Biochemist: The target is a PqqD family protein from Rothia: MEKQIDPLYLRAEHTAFVYETDLDDSQEGSDKLYLANLLTSELLVLEGSGPVIWDLLDEPKTANTLMTQVAETFEVSVETVEGPVLSFLSSLENQGFVQH

The starting nanobody is: QVQLVESGGGSVQAGGSLRLSCVASGDISSINSMGWFRQAPGKEREGVAALTTGDGRTYYADSVKGRFTVSLDNAKNTVYLQMNSLKPEDTALYYCAAALGDFGPDLIEEFVQYWGQGTQVTVSA

Here is the predicted structure of the unmutated complex.
């Protein structure tokens, strides 16, 4: 069986995060994720698919694995999420919250 | 945090035109795509049109191609939807949407990070 070598995406070091539902008594629309880069003090608030993708990065994963899991989560094809997932990861990487 | 405020909705007769506007404010430097979704009564919300803020690539639902145009004014952080040749089936609540990444050609709403509150468009026969 041939091994496929792909870069692993992971949460950047020195990132603090908290899900809004962990702070509140559950309110409608309280699915935000607050990220902080502890070295730069940069803050980011994620909504929608962002918290889902961040949660999937609880362990390092290849882009292909992330795409597959996102596609399964939203019940769509991998082709549908390829561009969106890659561009989202690139955006978080540019802001210092994700690396590979 | 990003806030999106829509305007330009209203009532128009079939064949008419409307232009929707959406002003983005807050930490908008992180936004890579903006666009429009709509929800007609009794239907699921669907993507209408979107563009990437960097390279200007645009996507349109098949039902609006050739009639609607999405555009961006970077200086004003405003995305527009020019709606021409309107039909009664275009009647819906139109939402501005923004994402940290690309929406992709299928315009799936699961990649929207920020939503506006919506503006109503009503097209009379």
């Amino acid at each position: 069986m041939e091994k496929q070598i792909d870069p692993l995406y992971l949460r950047a070091e020195h990132t603090a995060f908290v899900y809004e539902t962990d702070l509140d008594d559950s309110q409608e629309g309280s699915d935000k994720l607050y990220l902080a880069n502890l070295l730069t003090s940069e803050l980011l608030v994620l909504e929608g698919s962002g918290p889902v993708i961040w949660d999937l990065l609880d362990e390092p994963k290849t882009a292909n694995t992330l795409m597959t899991q996102v596609a399964e989560t939203f019940e769509v094809s991998v082709e549908t999420v390829e561009g969106p997932v890659l561009s989202f990861l690139s955006s978080l990487e540019n802001q210092g919250f994700v690396q590979h | 945090q990003v806030q999106l405020v829509e305007s330009g909705g209203g009532s128009v007769q079939a064949g008419g035109s409307l232009r929707l506007s959406c002003v983005a404010s807050g930490d908008i430097s992180s936004i890579n795509s903006m666009g429009w979704f709509r929800q007609a009564p009794g239907k699921e919300r669907e993507g209408v049109a979107a563009l990437t803020t960097g390279d200007g690539r645009t996507y349109y639902a098949d039902s609006v191609k050739g009639r609607f145009t999405v555009s961006l004014d970077n200086a004003k952080n405003t995305v527009y939807l020019q709606m021409n040749s309107l039909k009664p089936e275009d009647t819906a609540l139109y939402y501005c949407a923004a994402a940290l990444g690309d929406f992709g050609p299928d315009l799936i709403e699961e990649f929207v990070q920020y939503w506006g509150q919506g503006t109503q468009v009503t097209v009379s026969a």

How does it sit?

Structural biologist: Structures and effects on binding are all computational calls from a prediction model, not measurements. With each chain numbered sequentially, CDR3 supplies most contacts. Its Phe111 nestles among target Ser49, Val70, Val81, Pro84 and Val85, mostly a nonpolar helical surface. Binder Leu100 and Gln113 rest on target Phe88, while binder Gln1 and Tyr114 reach a strand at Val45.

Biochemist: Taking the best design so far as the template, what does the CDR3 mutation Glu110Pro do?

Structural biologist: It is predicted to be neutral, so the template stays. Proline keeps glutamate's backbone hydrogen bonds to target Ser49 and its packing against Phe74, suggesting the charge is dispensable.

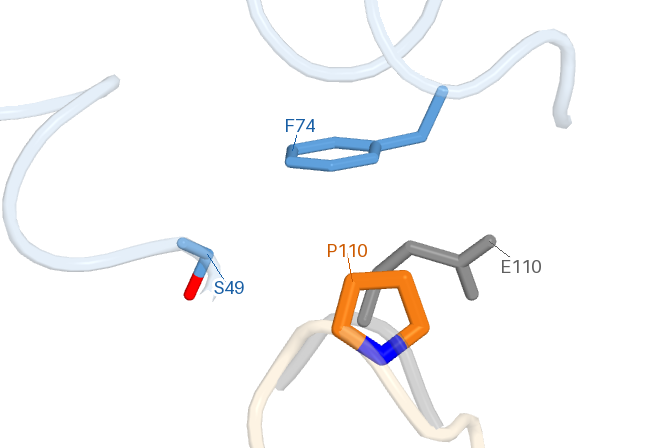
Glu110Pro beside target Ser49 and Phe74, with the old side chain gray, the new one orange and target residues blue. Throughout, dashed lines are the polar contacts of just the one model drawn; the text counts only contacts that most of the models share.

Biochemist: And Glu110Pro together with Ser30Tyr and Gly104Ser?

Structural biologist: The modelled interface improves, and this variant becomes the template. In CDR1, Ser30 only grazed target Ser91 and Gln95, whereas the longer tyrosine lies against Asn94 and Gln95. Position 104 trades a faint Pro84 contact for packing on target Thr80, which binder Asp106 and Ile108 release. Pro110's contacts are unchanged. No single mutation can be credited.

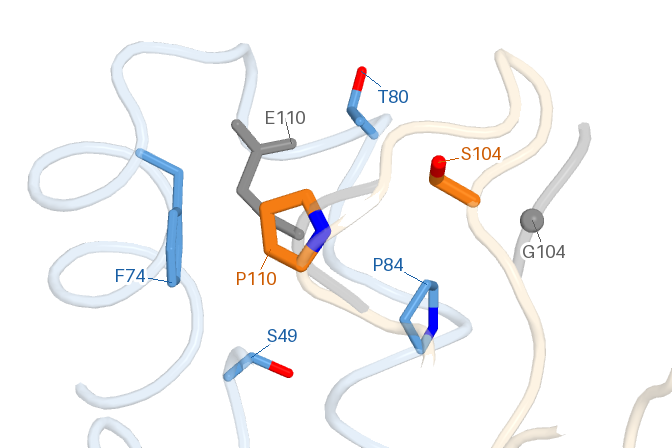
Glu110Pro and Gly104Ser with target Ser49, Phe74, Thr80 and Pro84.

Biochemist: What about Gly101Asn?

Structural biologist: Predicted binding is improved, and Asn101 joins the template. Glycine skimmed target Ser87 and Phe88; asparagine packs against both and Pro84. Filling that space may outweigh binder Leu100's lost contact with Phe88.

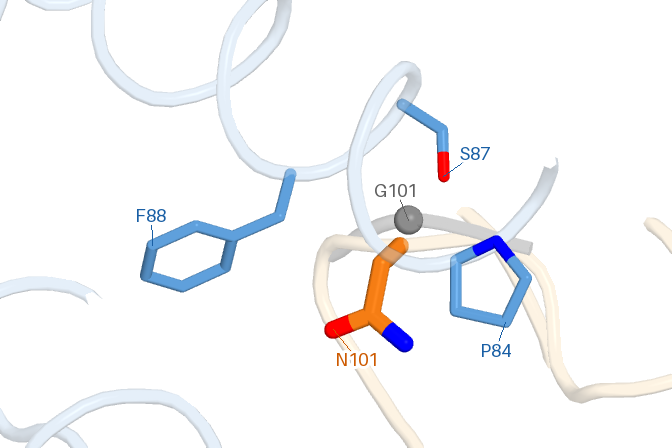
Gly101Asn with target Pro84, Ser87 and Phe88.

Biochemist: How does Phe111Ser fare?

Structural biologist: The calculation strongly disfavors it, and finds no reliable pose. The ring sat against target Ser49, Val70, Val81 and Pro84, and a small polar serine probably cannot fill that hydrophobic space.

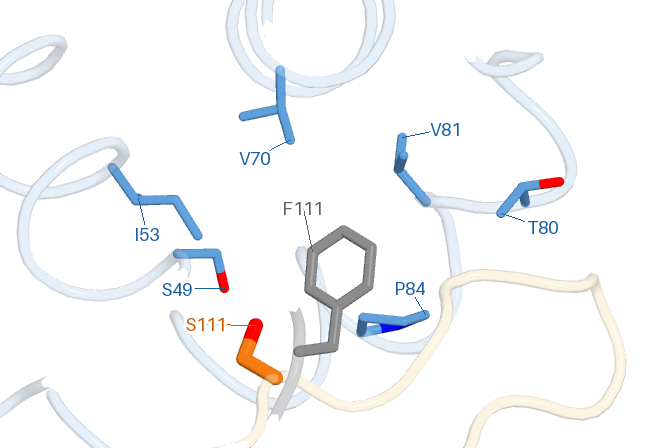
Phe111Ser overlaid on the template's pose, with target Ser49, Ile53, Val70, Val81 and Pro84.

Biochemist: And Phe111Tyr?

Structural biologist: It is predicted to be highly deleterious, again without a dependable pose. Tyrosine adds only a hydroxyl, so I infer that the pocket around the target valines is too tight or too nonpolar for it.

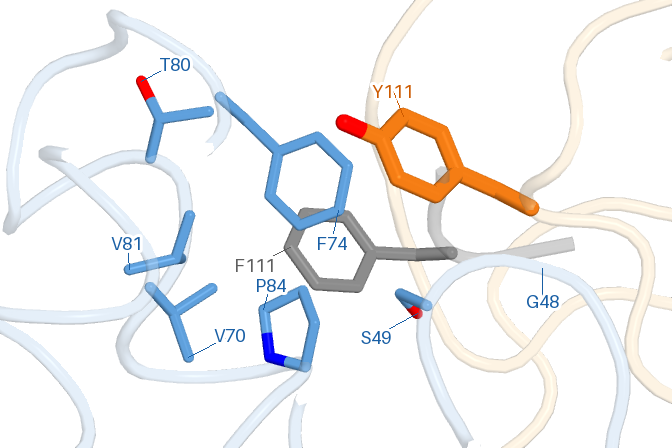
Phe111Tyr with target Ser49, Val70, Phe74, Val81 and Pro84.

Biochemist: What happens with Tyr30Asn, Asn101Gln and Ser104Gly?

Structural biologist: The modelled interface deteriorates. Asn30 adds a hydrogen bond to target Gln95, and Gln101 adds one to Ser49 while keeping its packing. But Gly104 leaves Thr80, and binder Phe111 loses Val70. Extra hydrogen bonds apparently do not guarantee a better fit.

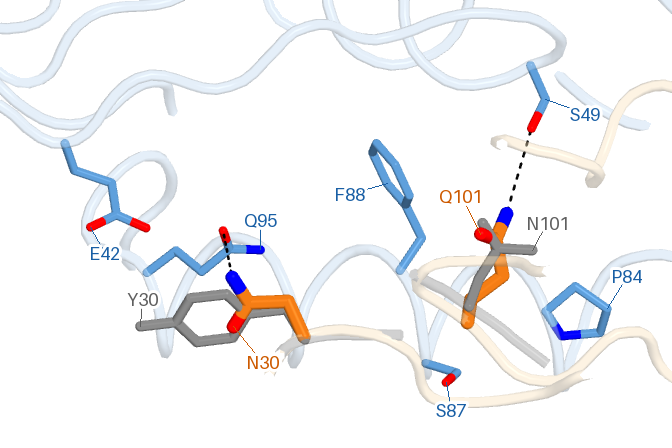
Asn101Gln and Tyr30Asn with target Ser49, Pro84, Ser87, Phe88 and Gln95.

Biochemist: And Asp102Thr, Asp106Glu and Pro110Ser?

Structural biologist: Predicted binding is reduced. Thr102 gains another hydrogen bond to target Ser87, Glu106 reaches Thr80 more fully, and Ser110 preserves proline's contacts. Those changes don't explain the result, though binder Phe111 again slips from Val70.

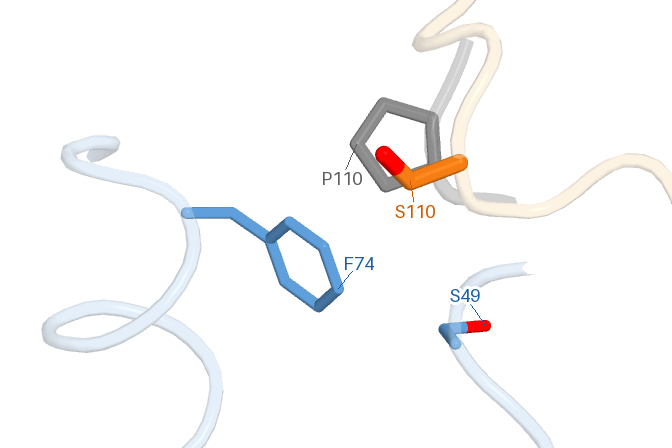
Pro110Ser with target Ser49 and Phe74.

Biochemist: What does Phe103Val do?

Structural biologist: The modelled interface deteriorates sharply, leaving no trustworthy pose. Phe103 only brushed target Pro84, so direct contact hardly accounts for that. The ring may instead support the shape of CDR3.

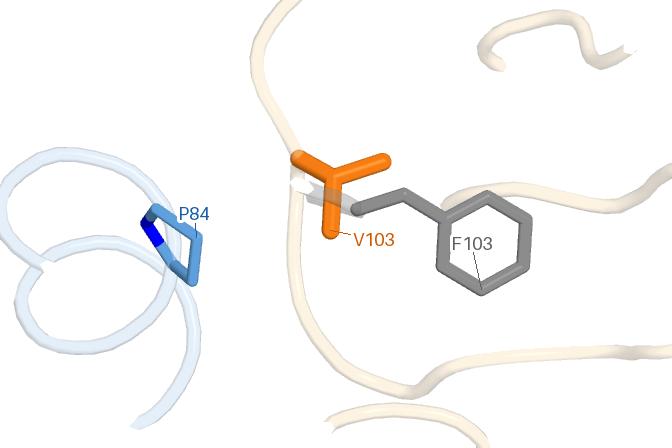
Phe103Val beside target Pro84.

Biochemist: How about Ala99Gly, Asn101Gly and Ile108Leu?

Structural biologist: The calculation favors this variant, making it the template. Position 99 has no stable target contact either way. Gly101 gives up asparagine's packing on Pro84, Ser87 and Phe88, and Leu108 keeps Thr80 but loses Val76. Elsewhere, binder Gln1 hydrogen bonds to target Val45's backbone, and Tyr30's backbone bonds to Ser91. Perhaps the glycines let the loop settle differently, but the mutations' contributions cannot be separated.

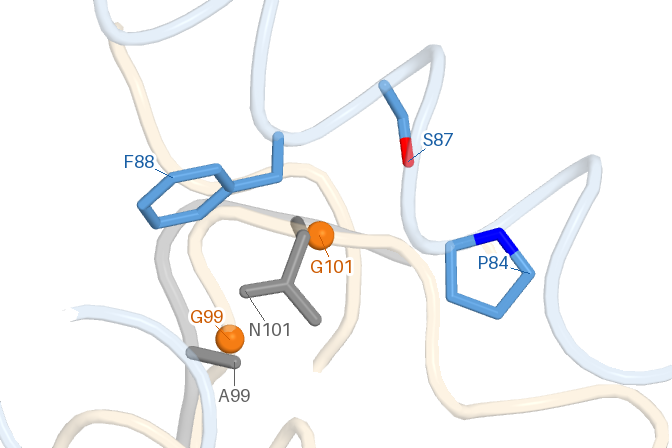
Asn101Gly and Ala99Gly with target Pro84, Ser87 and Phe88.

Biochemist: What of Asn32His, Gly101Leu and Asp106Phe?

Structural biologist: Predicted binding is greatly reduced, and the placement becomes uncertain. In CDR1, Asn32 hydrogen bonded to target Ser87's backbone, Gly101 lay close to the same helix, and Asp106 touched Thr80. All the replacements are bulkier, so crowding is plausible.

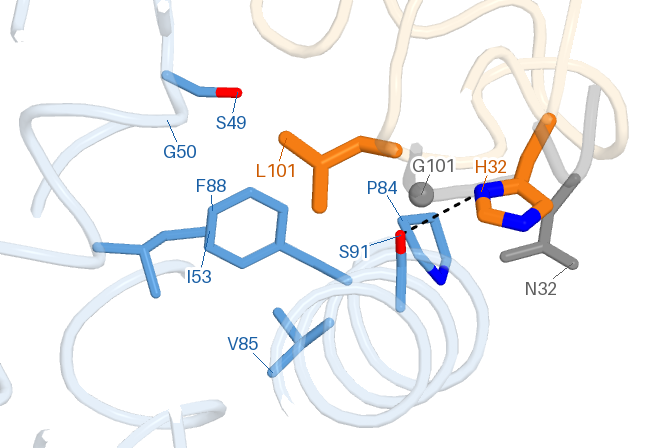
Gly101Leu and Asn32His with target Ser49, Ile53, Pro84, Phe88 and Ser91.

Biochemist: And Asp106Val alone?

Structural biologist: That is predicted to be deleterious. Valine still touches target Thr80, but binder Leu108 loses Thr80, Asn32 loses its Ser87 packing and Phe111 loses Ile53. Aspartate may help position the loop.

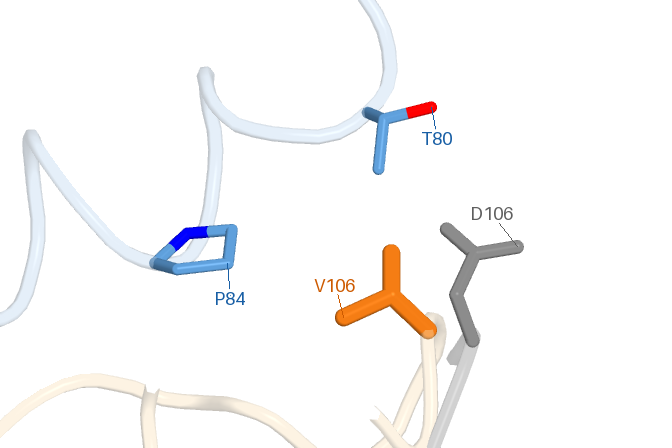
Asp106Val with target Thr80 and Pro84.

Biochemist: What about Tyr30Phe, Asp102Ser and Asp106Asn?

Structural biologist: The modelled interface deteriorates markedly. Each retains its contacts: Phe30 with target Ser91, Asn94 and Gln95, Ser102 with Ser87, and Asn106 with Thr80. Binder Gln1 loses its Val45 hydrogen bond and Phe111 loses Ile53. Removing two negative charges and a hydroxyl might matter, but the contacts explain little.

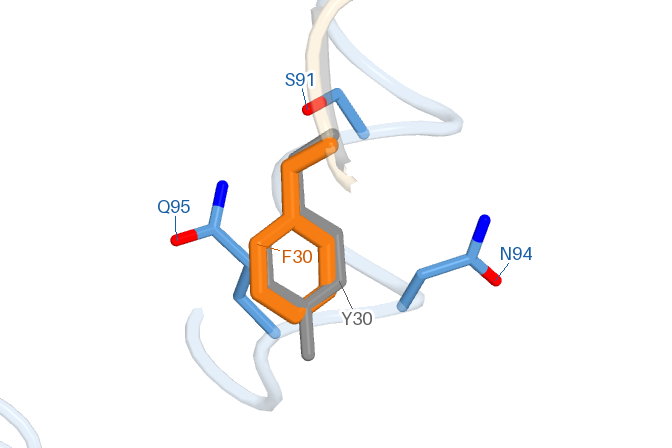
Tyr30Phe with target Ser91, Asn94 and Gln95.

Biochemist: How does Asp102Phe do?

Structural biologist: It is strongly disfavored by the calculation, with no convincing pose. Asp102 bonded to target Ser87 through its backbone, which phenylalanine could also offer, so the side chain presumably matters for loop shape or charge.

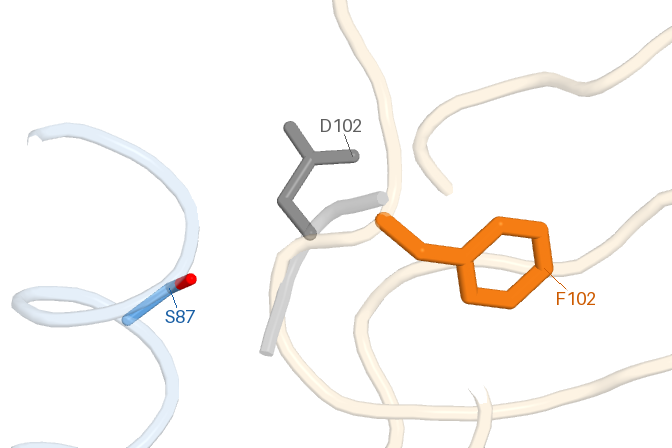
Asp102Phe overlaid on the template's pose, beside target Ser87.

Biochemist: And Tyr30Gln, Asp106Thr and Gln113Ala?

Structural biologist: Predicted binding falls steeply, and no pose is well defined. The variant removes the ring lying against target Asn94 and Gln95 and the aspartate beside Thr80. Alanine also cannot supply Gln113's hydrogen bonds to the backbone of target Val45 and Glu47. Any of these could contribute.

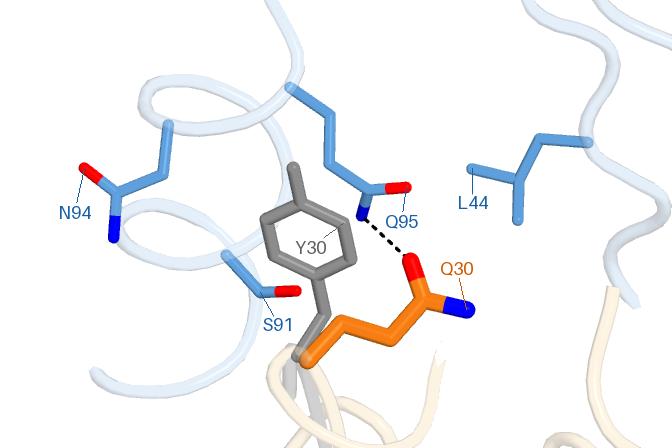
Tyr30Gln with target Leu44, Ser91, Asn94 and Gln95.

Biochemist: What does Asp106Ile do?

Structural biologist: It is predicted to be severely deleterious. Isoleucine adds target Pro84 to the Thr80 contact, yet binder Leu108 loses Thr80, as it does with Val106. A branched hydrophobic side chain here may displace its neighbor.

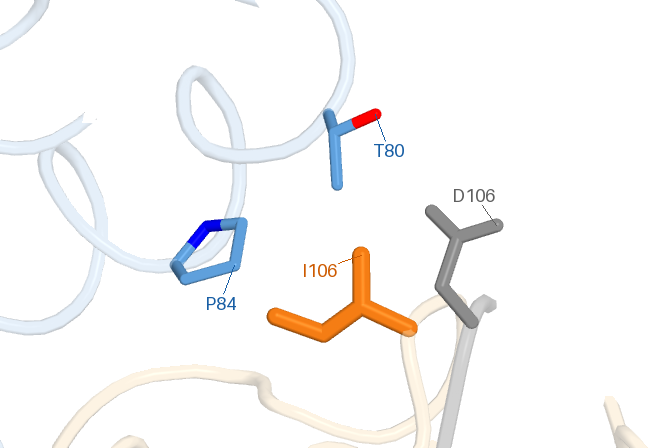
Asp106Ile with target Thr80 and Pro84.

Biochemist: And Tyr114Ile, at the end of CDR3?

Structural biologist: Predicted binding is essentially unchanged, and the template stays. Tyrosine only grazed target Leu44 and Val45, and isoleucine grazes Val45. Other shifts seem to balance: binder Leu100 gains Leu46 and Ser91, Tyr30 trades Asn94 for Leu44, and Gln113 loses its Glu47 bond.

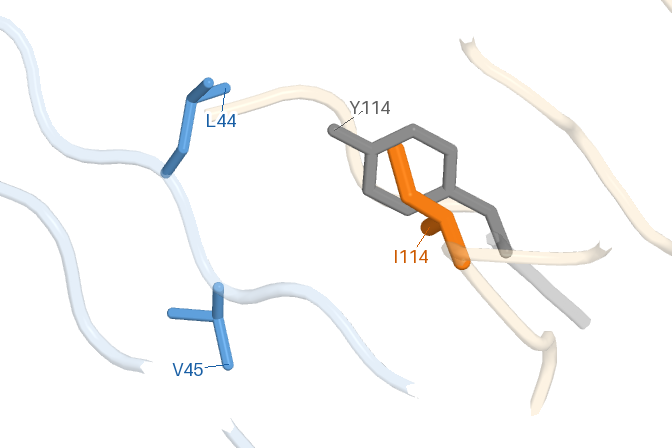
Tyr114Ile with target Leu44 and Val45.

Biochemist: What about Leu100Phe, Asp102Leu and Tyr114Glu?

Structural biologist: The calculation heavily disfavors them, giving no credible pose. Leu100 fitted against target Leu44 and Phe88, where a ring may be too large. Leu102 puts another hydrophobe by Ser87, and Glu114 brings charge near the nonpolar strand. The cause cannot be isolated.

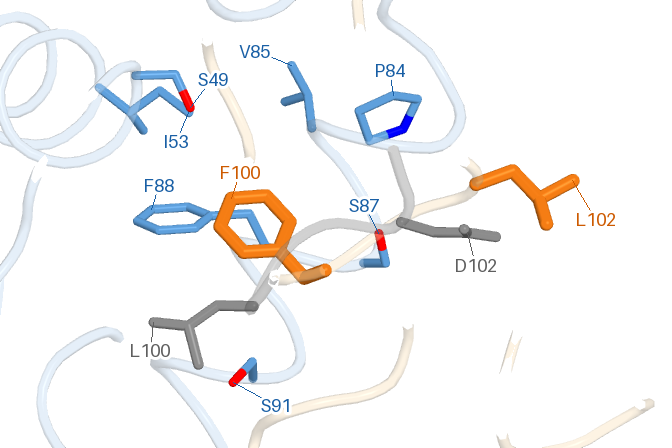
Leu100Phe and Asp102Leu overlaid on the template's pose, with target Pro84, Ser87, Phe88 and Ser91.

Biochemist: And Tyr30Val, Leu100Ile and Asp106Tyr?

Structural biologist: The modelled interface deteriorates. Val30 swaps target Asn94 for Leu44, Ile100 keeps Leu44 and Phe88, and Tyr106 keeps Thr80. Binder Asn32 and Tyr114 even gain hydrogen bonds, so the contacts offer no clear explanation.

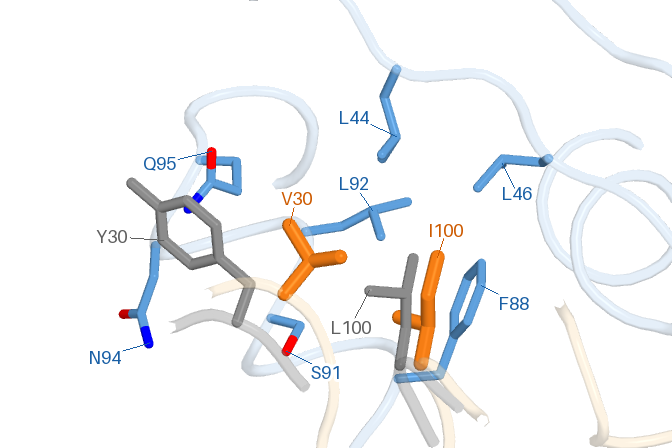
Leu100Ile and Tyr30Val with target Leu44, Phe88, Ser91, Asn94 and Gln95.

Biochemist: Which design comes out best overall?

Structural biologist: The template carrying Ser30Tyr, Ala99Gly, Gly104Ser, Ile108Leu and Glu110Pro. Its modelled interface is confident and greatly improved over the start: QVQLVESGGGSVQAGGSLRLSCVASGDISYINSMGWFRQAPGKEREGVAALTTGDGRTYYADSVKGRFTVSLDNAKNTVYLQMNSLKPEDTALYYCAAGLGDFSPDLLEPFVQYWGQGTQVTVSA

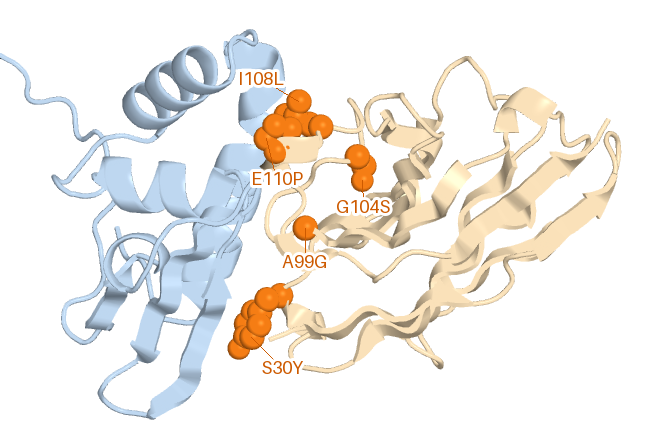
The final complex, with the target pale blue, the binder pale orange and side chains that differ from the start as orange spheres.

Biochemist: So what does this target want from a binder?

Structural biologist: The predictions favor phenylalanine at binder position 111, filling the pocket lined by target Ile53, Val70, Val81, Pro84 and Val85. Beside it, position 110 offers backbone bonds to target Ser49, with proline or glutamate. The preferred design also has Leu100 against target Leu44 and Phe88, Leu108 on Thr80, Tyr30 against Asn94 and Gln95, Asn32 at Ser87, and Gln1 and Gln113 bonding to the backbone around Val45. Support for these choices is weaker, since none is tested alone.

The calculations also favor keeping binder Asp102, Phe103 and Asp106, despite their modest contacts. Position 101 accommodates glycine or asparagine, depending on context, and 114 tolerates isoleucine. They argue against shrinking or hydroxylating Phe111, shrinking Phe103, and replacing either aspartate with a hydrophobic side chain, even one that touches more of the target.